How does a small protein hold on to a surface that mixes oily side chains with charged and polar ones? Covering the oily groups pays, but every polar group covered along the way gives up water and needs a new partner. That is the problem posed by our site, on a CNP1-like family protein from Propionivibrio.

Here is the target: MPAYPKQGSLIAFPVGIRTDITFLIDGETLSVGKDGVIRYVLVIVSAQGARNVSFEGMRCQTGERRLYATGRSDGTWSMARSDQWVKVRGSRSSHHVELFLNYFCTIGAPAIVTPEAARRVLLKGGAVEGAR

And here is our starting design, an 80-residue minibinder: MKYNVYDYTYENLAKVLVKLRKQSPELYEKLVKSSVDDLIDDVAGDNSPDQIEEMAKAGEPLSEERIDDGIAQIKELMKQ

Predicted complex (target, then binder):
């Protein structure tokens, strides 16, 4: 399990035109495994201060994501019961679609190969410079 | 804010879903199958009803008004 995210390691990314929800990835624990799975800690903060923390995985080859754990209010991990991979689907203001299309993946493969490359893409605001 | 389930933590969303399922099992099943929101899917799709009830016990209690507001927001989301 990754360390619970620290404020100083979080990198924000935009999702559509939303300004009322803050979406962040923990740049310190972001990884790309030898199995091709991008594993990341996601933090979502609403304008009213509700904070959701999750540990997730993404497969670029199949366009799938998986929930590994959710963060409890006391700062501990609650392991997800399901081990199923689900399709990353177009939805209204979906942050998973944003990560898949613009940050983590190229066609059928990770756009990132190292944690440093992943942090660099997040900080630049996307994997495809001309698409922005 | 319309259609904003992100104002609910995972634990509080579980509280909302417990009441929704008790009120209308049919609507709850429709919600789970419709896949309209990733946070709802992460709570309702990855957990059994018993697991969701356990999640709902965590954190500070949520008022019945906030729970009912959450149910209303979910119903609005499903109209799309």
């Amino acid at each position: 399990m990754p360390a619970y995210p620290k404020q100083g390691s979080l990198i924000a990314f935009p999702v559509g035109i939303r300004t009322d929800i803050t979406f962040l990835i923990d740049g310190e624990t972001l990884s790309v495994g030898k199995d091709g799975v991008i594993r990341y800690v996601l933090v979502i903060v609403s304008a009213q201060g509700a904070r959701n923390v999750s540990f997730e995985g993404m497969r670029c080859q199949t366009g799938e994501r998986r929930l590994y754990a959710t963060g409890r209010s006391d700062g501990t991990w609650s392991m997800a019961r399901s081990d199923q991979w689900v399709k990353v689907r177009g939805s209204r203001s979906s942050h998973h679609v944003e990560l898949f299309l613009n940050y983590f993946c190229t066609i059928g493969a990770p756009a990132i190969v190292t944690p440093e490359a992943a942090r660099r893409v997040l900080l630049k605001g996307g994997a495809v410079e001309g698409a922005r | 804010m319309k259609y904003n389930v992100y104002d609910y933590t995972y634990e509080n969303l579980a509280k909302v879903l417990v009441k929704l399922r008790k009120q209308s099992p049919e609507l709850y099943e429709k919600l789970v199958k419709s896949s309209v929101d990733d946070l709802i899917d992460d709570v309702a799709g990855d957990n059994s009803p018993d697991q969701i009830e356990e999640m709902a016990k965590a954190g500070e209690p949520l008022s019945e008004e906030r729970i009912d507001d959450g149910i209303a927001q979910i119903k609005e989301l499903m109209k799309q």

All structures and outcomes are computed: each verdict comes from a prediction of the interface, with no experiment behind it. Mutations are always in the binder, and each candidate is built on and compared with the incumbent, the best design so far.

## Candidate 1

We begin with Y to W at position 6 and E to F at position 11. Y6, in a loop, lies against target I21, F23 and I44 and hydrogen-bonds to H95. E11, in the first helix, hydrogen-bonds to target S73.

Predicted affinity decreases, and no reliable complex emerges. Tryptophan may be too bulky, and phenylalanine cannot make glutamate's hydrogen bonds, but either mutation could be responsible.

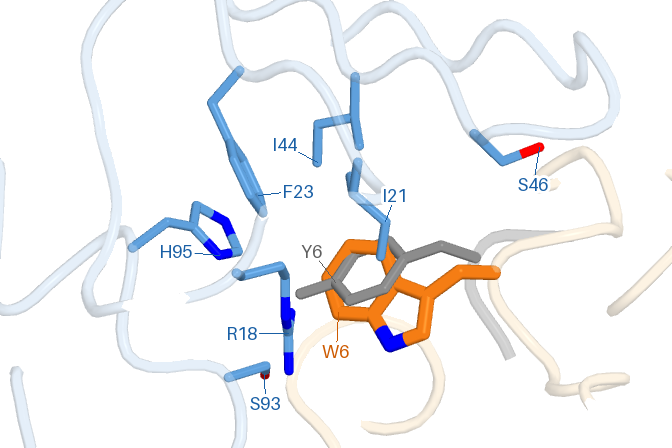
Y to W at position 6 near target I21, F23, I44 and H95, with the old side chain gray, the new one orange and target residues blue. Throughout, dashed lines are the polar contacts of just the one model drawn; the text follows the consensus of the predictions, so the two can differ.

## Candidate 2

Next come Y to E at position 10 and Q to M at position 51. Y10 rests on target N52 and T70, its backbone bonded to N52. Q51, in the fourth helix, leans on target R81.

This candidate ranks far worse. Its placement is uncertain, so we can only suspect that a charged side chain replaces the ring's packing poorly.

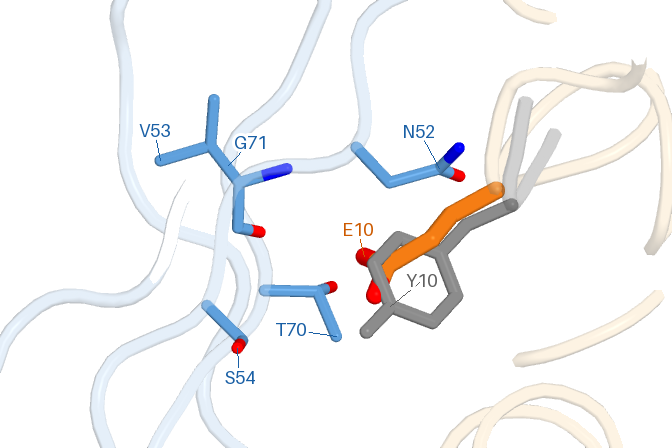
Y to E at position 10, with target N52, S54 and T70.

## Candidate 3

Now take D to N at position 42, in the third helix. D42 touches target L67 and forms a salt bridge with R65, but also sits near the negative E56.

The mutation is predicted to be tolerated, with no real gain, so the incumbent stays. N42 hydrogen-bonds to both E56 and R65, and binder D41 picks up a salt bridge to R65. Lost attraction and relieved repulsion may roughly cancel.

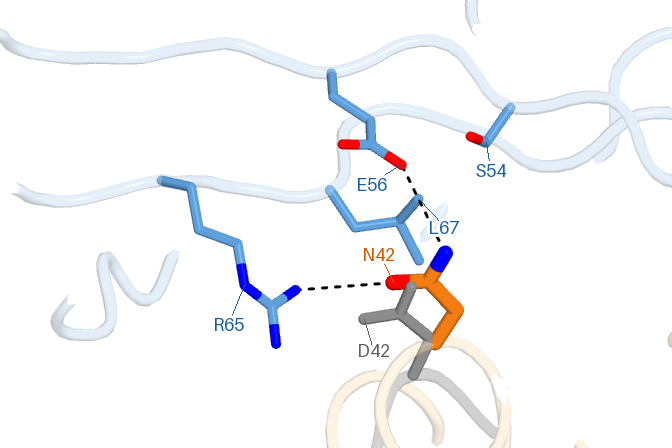
D to N at position 42, with target E56, R65 and L67.

## Candidate 4

Here we have V to E at position 18 and D to Y at position 38. V18 has no steady target contact, while D38 pairs with target R65 and hydrogen-bonds to H96.

Predicted affinity is about unchanged, and we keep the incumbent. E18 stays out of contact. Y38 lies on H96 and bonds to the backbone of target R89, perhaps making up for the salt bridge.

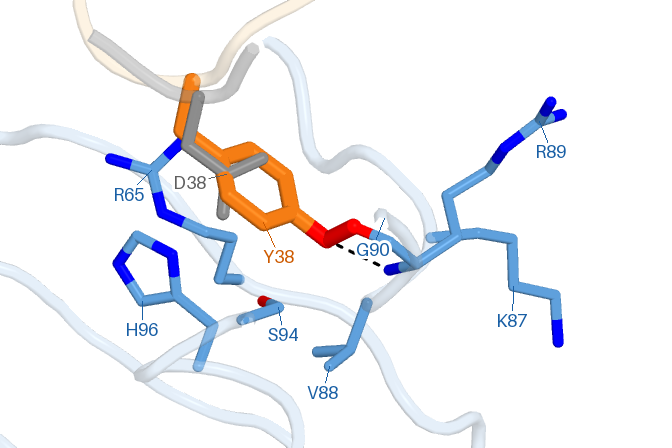
D to Y at position 38, with target R65, R89 and H96.

## Candidate 5

Consider D to E at position 7. This loop aspartate hydrogen-bonds to target S46 and touches Q48.

The candidate is expected to be a weaker binder, and the model cannot settle on a pose. The charge is unchanged, so the extra methylene presumably fits poorly in this version of the binder.

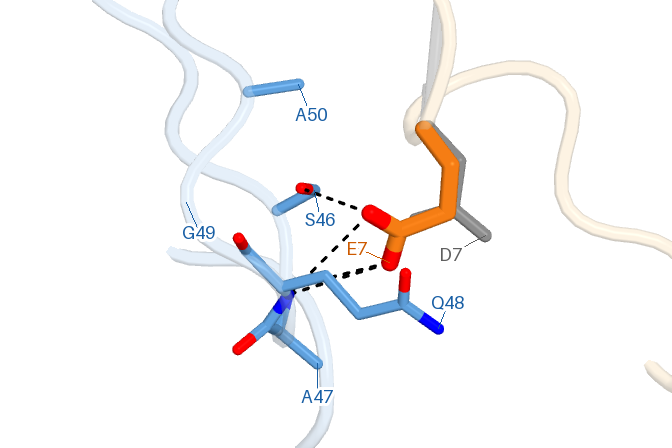
D to E at position 7, with target S46, A47 and Q48.

## Candidate 6

We turn to D to Y at position 46 and N to H at position 47. D46, in the third helix, touches only target S82, and N47 just brushes R81.

Predicted affinity increases greatly, and this becomes the incumbent. Y46 nestles among target R66, L67, A80, S82 and Q84, makes main-chain hydrogen bonds with R81 and S82, and bonds to the backbone of Q84. H47 only grazes the target. The ring probably fills space that aspartate left empty, though the two mutations are not tested apart.

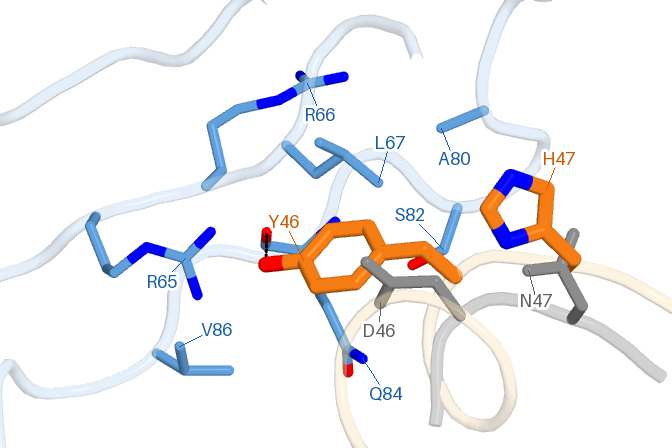
D to Y at position 46 and N to H at position 47, with target R66, L67, A80, S82 and Q84.

## Candidate 7

The next mutation is D to F at position 37, a loop residue with no lasting target contact.

It is predicted to improve binding, and we carry it forward. F37 has no lasting contact either, and binder D38 loses a hydrogen bond to target S94. The contacts do not explain this gain.

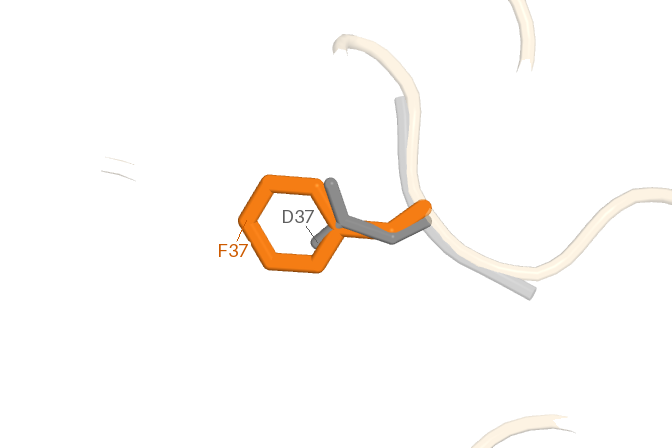
D to F at position 37, with no target residue close enough to draw.

## Candidate 8

This candidate combines Y to F at position 6, Y to I at position 10, Y to N at position 46 and S to T at position 48. The tyrosines cover the target's I21, N52 and L67 patches respectively, and S48 touches R81.

The set is predicted to be very damaging. F6 keeps its hydrophobic partners, but I10 stops packing on target N52 and S54, N46 packs only on L67, and T48 loses touch. Reduced packing at 10 and 46 is a plausible cause.

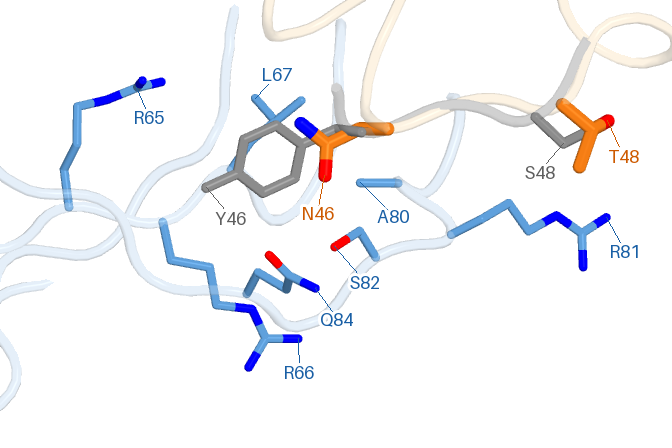
Y to N at position 46 and S to T at position 48, with target L67, A80, R81 and S82.

## Candidate 9

Now we try L to F at position 39 and Q to Y at position 51. L39 skims target I44 and N52, and Q51 hydrogen-bonds to the backbone of M79.

We expect a much weaker binder. F39 presses against I44 and N52, while Y51 trades M79 for target S78 and R81. Binder Y10 and D38 each lose some packing, so the larger rings may nudge the interface out of place.

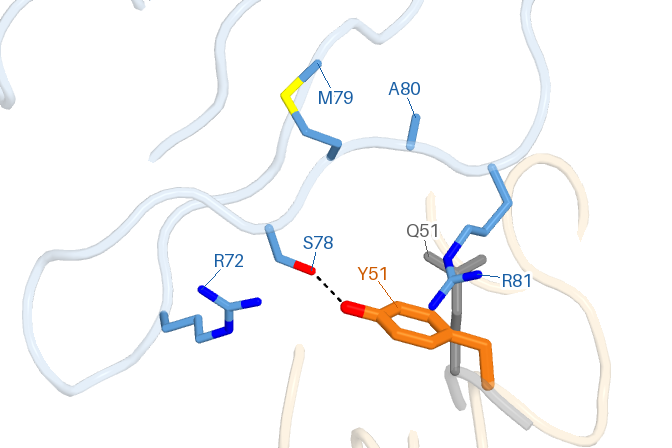
Q to Y at position 51, with target S78, M79 and R81.

## Candidate 10

Here the mutations are Y to L at position 6, Y to F at position 8, D to F at position 42 and Q to R at position 51. On the target, Y6 covers the I21 patch, Y8's backbone bonds to N52, D42 pairs with R65, and Q51 bonds to M79.

Predicted affinity decreases sharply, leaving no trustworthy pose. An oily ring between target E56 and R65, or an arginine near R81, could each be costly.

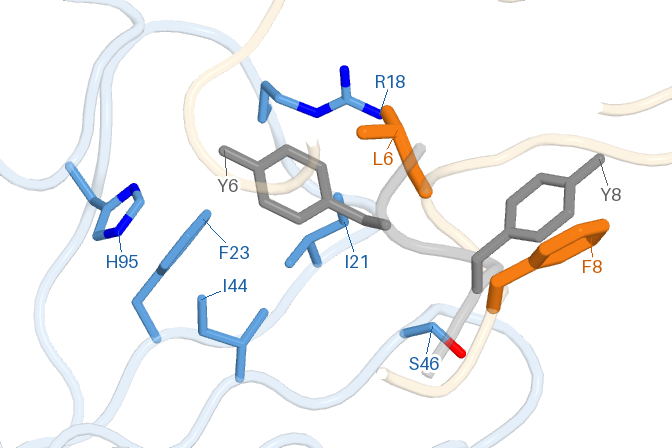
Y to L at position 6 and Y to F at position 8, with target I21, F23 and I44.

## Candidate 11

Take Y to N at position 6 with Y to L at position 10. Y6 sits on target I21, F23 and I44, and Y10 on N52, S54 and T70.

The pair is predicted to impair binding severely, and no dependable complex forms. Asparagine is small and polar for a hydrophobic patch, and leucine lacks a flat face, so both may contribute.

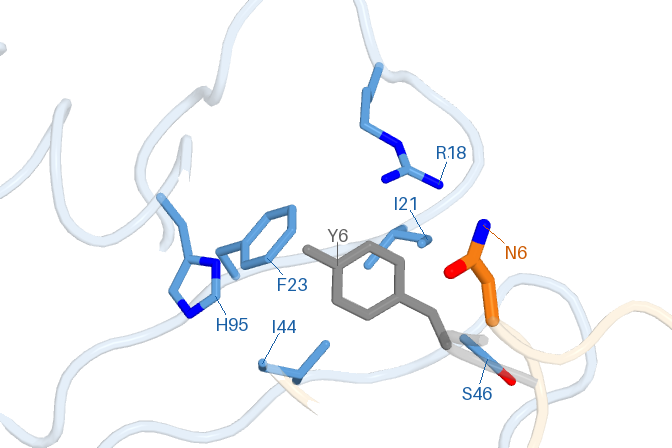
Y to N at position 6, with target I21, F23 and I44.

## Candidate 12

We pair L to F at position 39 with D to E at position 42. L39 lightly touches target I44 and N52, and D42 lies between E56 and R65.

The result ranks far worse. E42 keeps both the salt bridge and the repulsion, and F39 packs on I44 and N52. Binder Y10 and D38 lose the same contacts as in candidate 9, which casts suspicion on the shared F39 without isolating it.

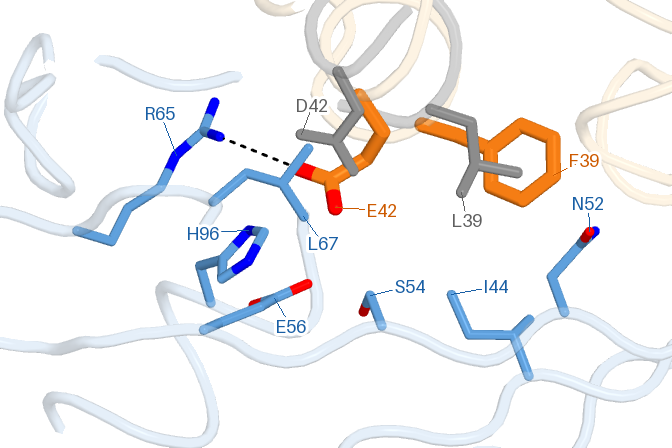
D to E at position 42 and L to F at position 39, with target I44, N52, E56 and R65.

## Candidate 13

Next are D to E at position 7 and Y to Q at position 8. D7 bonds to target S46, and Y8's backbone to N52.

Predicted affinity decreases by a wide margin. E7 now pairs with target R18, Q8 has no steady contact, and binder E11 lets go of S73. The loop appears to have slipped from its seat.

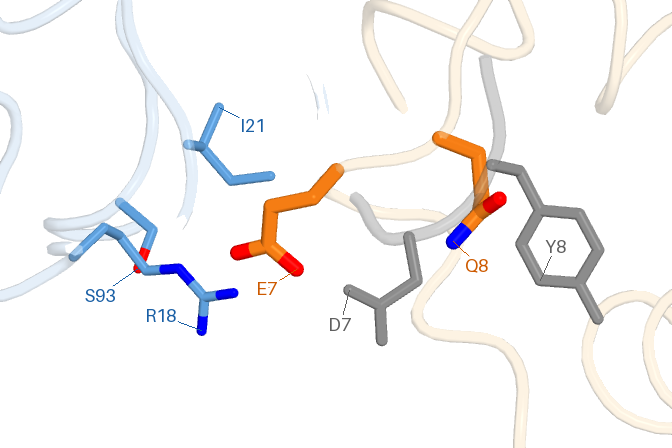
D to E at position 7 and Y to Q at position 8, with the old binder laid onto the new pose near target R18, I21 and S93.

## Candidate 14

This one has D to S at position 7, D to A at position 38, Y to M at position 46 and S to N at position 48. On the target, D7 engages S46, D38 holds R65, H95 and H96, Y46 occupies the L67 patch, and S48 touches R81.

Together they are predicted to be highly damaging, and the pose is unresolved. Loss of the ring at 46 is one suspect among several.

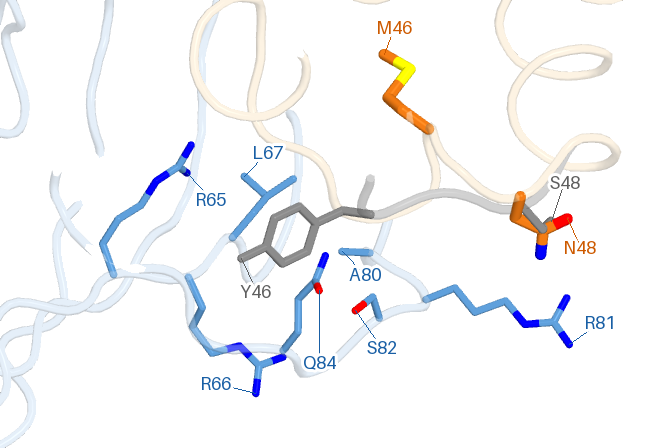
Y to M at position 46 and S to N at position 48, laid onto the earlier design's pose near target L67, R81 and S82.

## Candidate 15

Now come T to W at position 9, Y to S at position 10, E to A at position 11 and Y to H at position 46. The old residues meet target A50, N52, S73 and the L67 patch, respectively.

This is expected to be a far weaker binder, and it has no convincing placement. It probably gives up too much packing and hydrogen bonding at once.

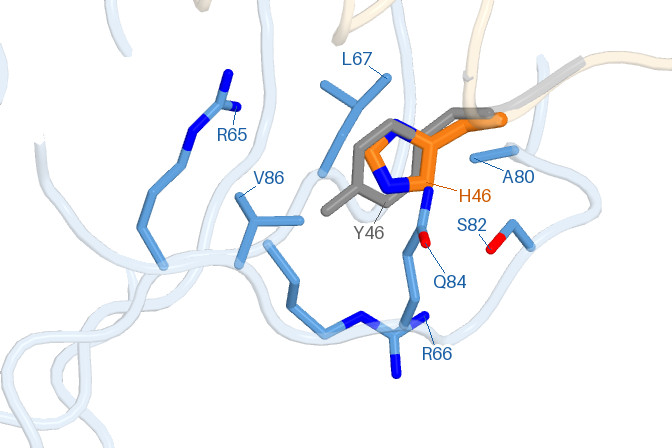
Y to H at position 46, laid onto the earlier design's pose near target R66, L67 and A80.

## Candidate 16

Here we combine D to E at position 7, N to Q at position 12, D to A at position 38 and D to N at position 42. D7 bonds to target S46, N12 has no steady partner, and both D38 and D42 form salt bridges with R65.

Predicted affinity increases, giving us a new incumbent. E7 keeps S46 and adds hydrogen bonds to the backbone of target A47 and Q48. A38 makes a main-chain bond with target R92 and touches S93, N42 bonds to R65, and Q12 remains out of contact.

Backbone bonds and less repulsion from E56 may outweigh the lost salt bridges. Yet on the starting design, E7 alone ranks worse and N42 alone makes no difference, so context seems to matter and no single mutation earns the credit.

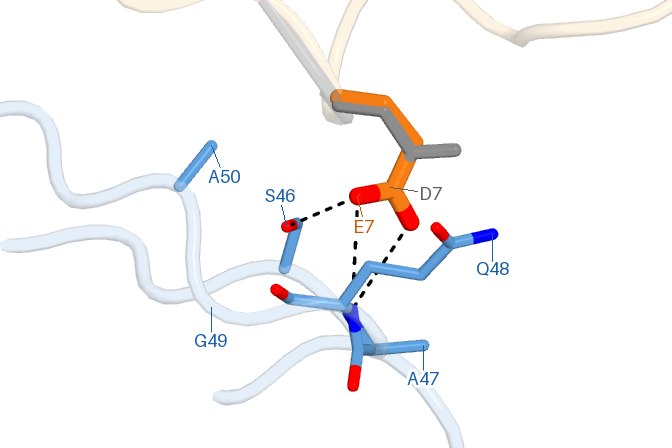
D to E at position 7, with target S46, A47 and Q48.

## What the target asks for

Candidate 16 is our best design overall. It carries E7, Q12, F37, A38, N42, Y46 and H47, has a confidently modelled interface, and ranks far better than the start.

Its sequence is: MKYNVYEYTYEQLAKVLVKLRKQSPELYEKLVKSSVFALIDNVAGYHSPDQIEEMAKAGEPLSEERIDDGIAQIKELMKQ

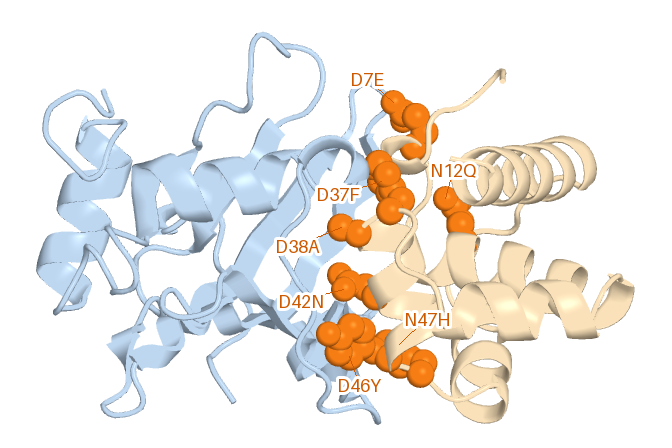
The final complex, with the target pale blue, the binder pale orange and side chains that differ from the start as orange spheres.

The predictions favor tyrosines at three binder positions: 6 against target I21, F23 and I44, 10 against N52 and T70, and 46 among R66, L67 and A80. Every candidate replacing one of these tyrosines ranks worse, although each also carries other mutations.

Around those rings, the predictions favor hydrogen bonding: an acid at 7 for target S46, its best length depending on context, glutamate at 11 for S73, and glutamine at 51 for the M79 backbone. Binder main-chain bonds to target N52, R81, S82 and R92 complete the fit. Positions 38 and 42 need no charge, since alanine and asparagine serve in the best design.

As for what to avoid, the predictions argue against shrinking those tyrosines and, more tentatively, against phenylalanine at 39 or glutamine at 8, both of which appear only in combinations that lose contacts elsewhere.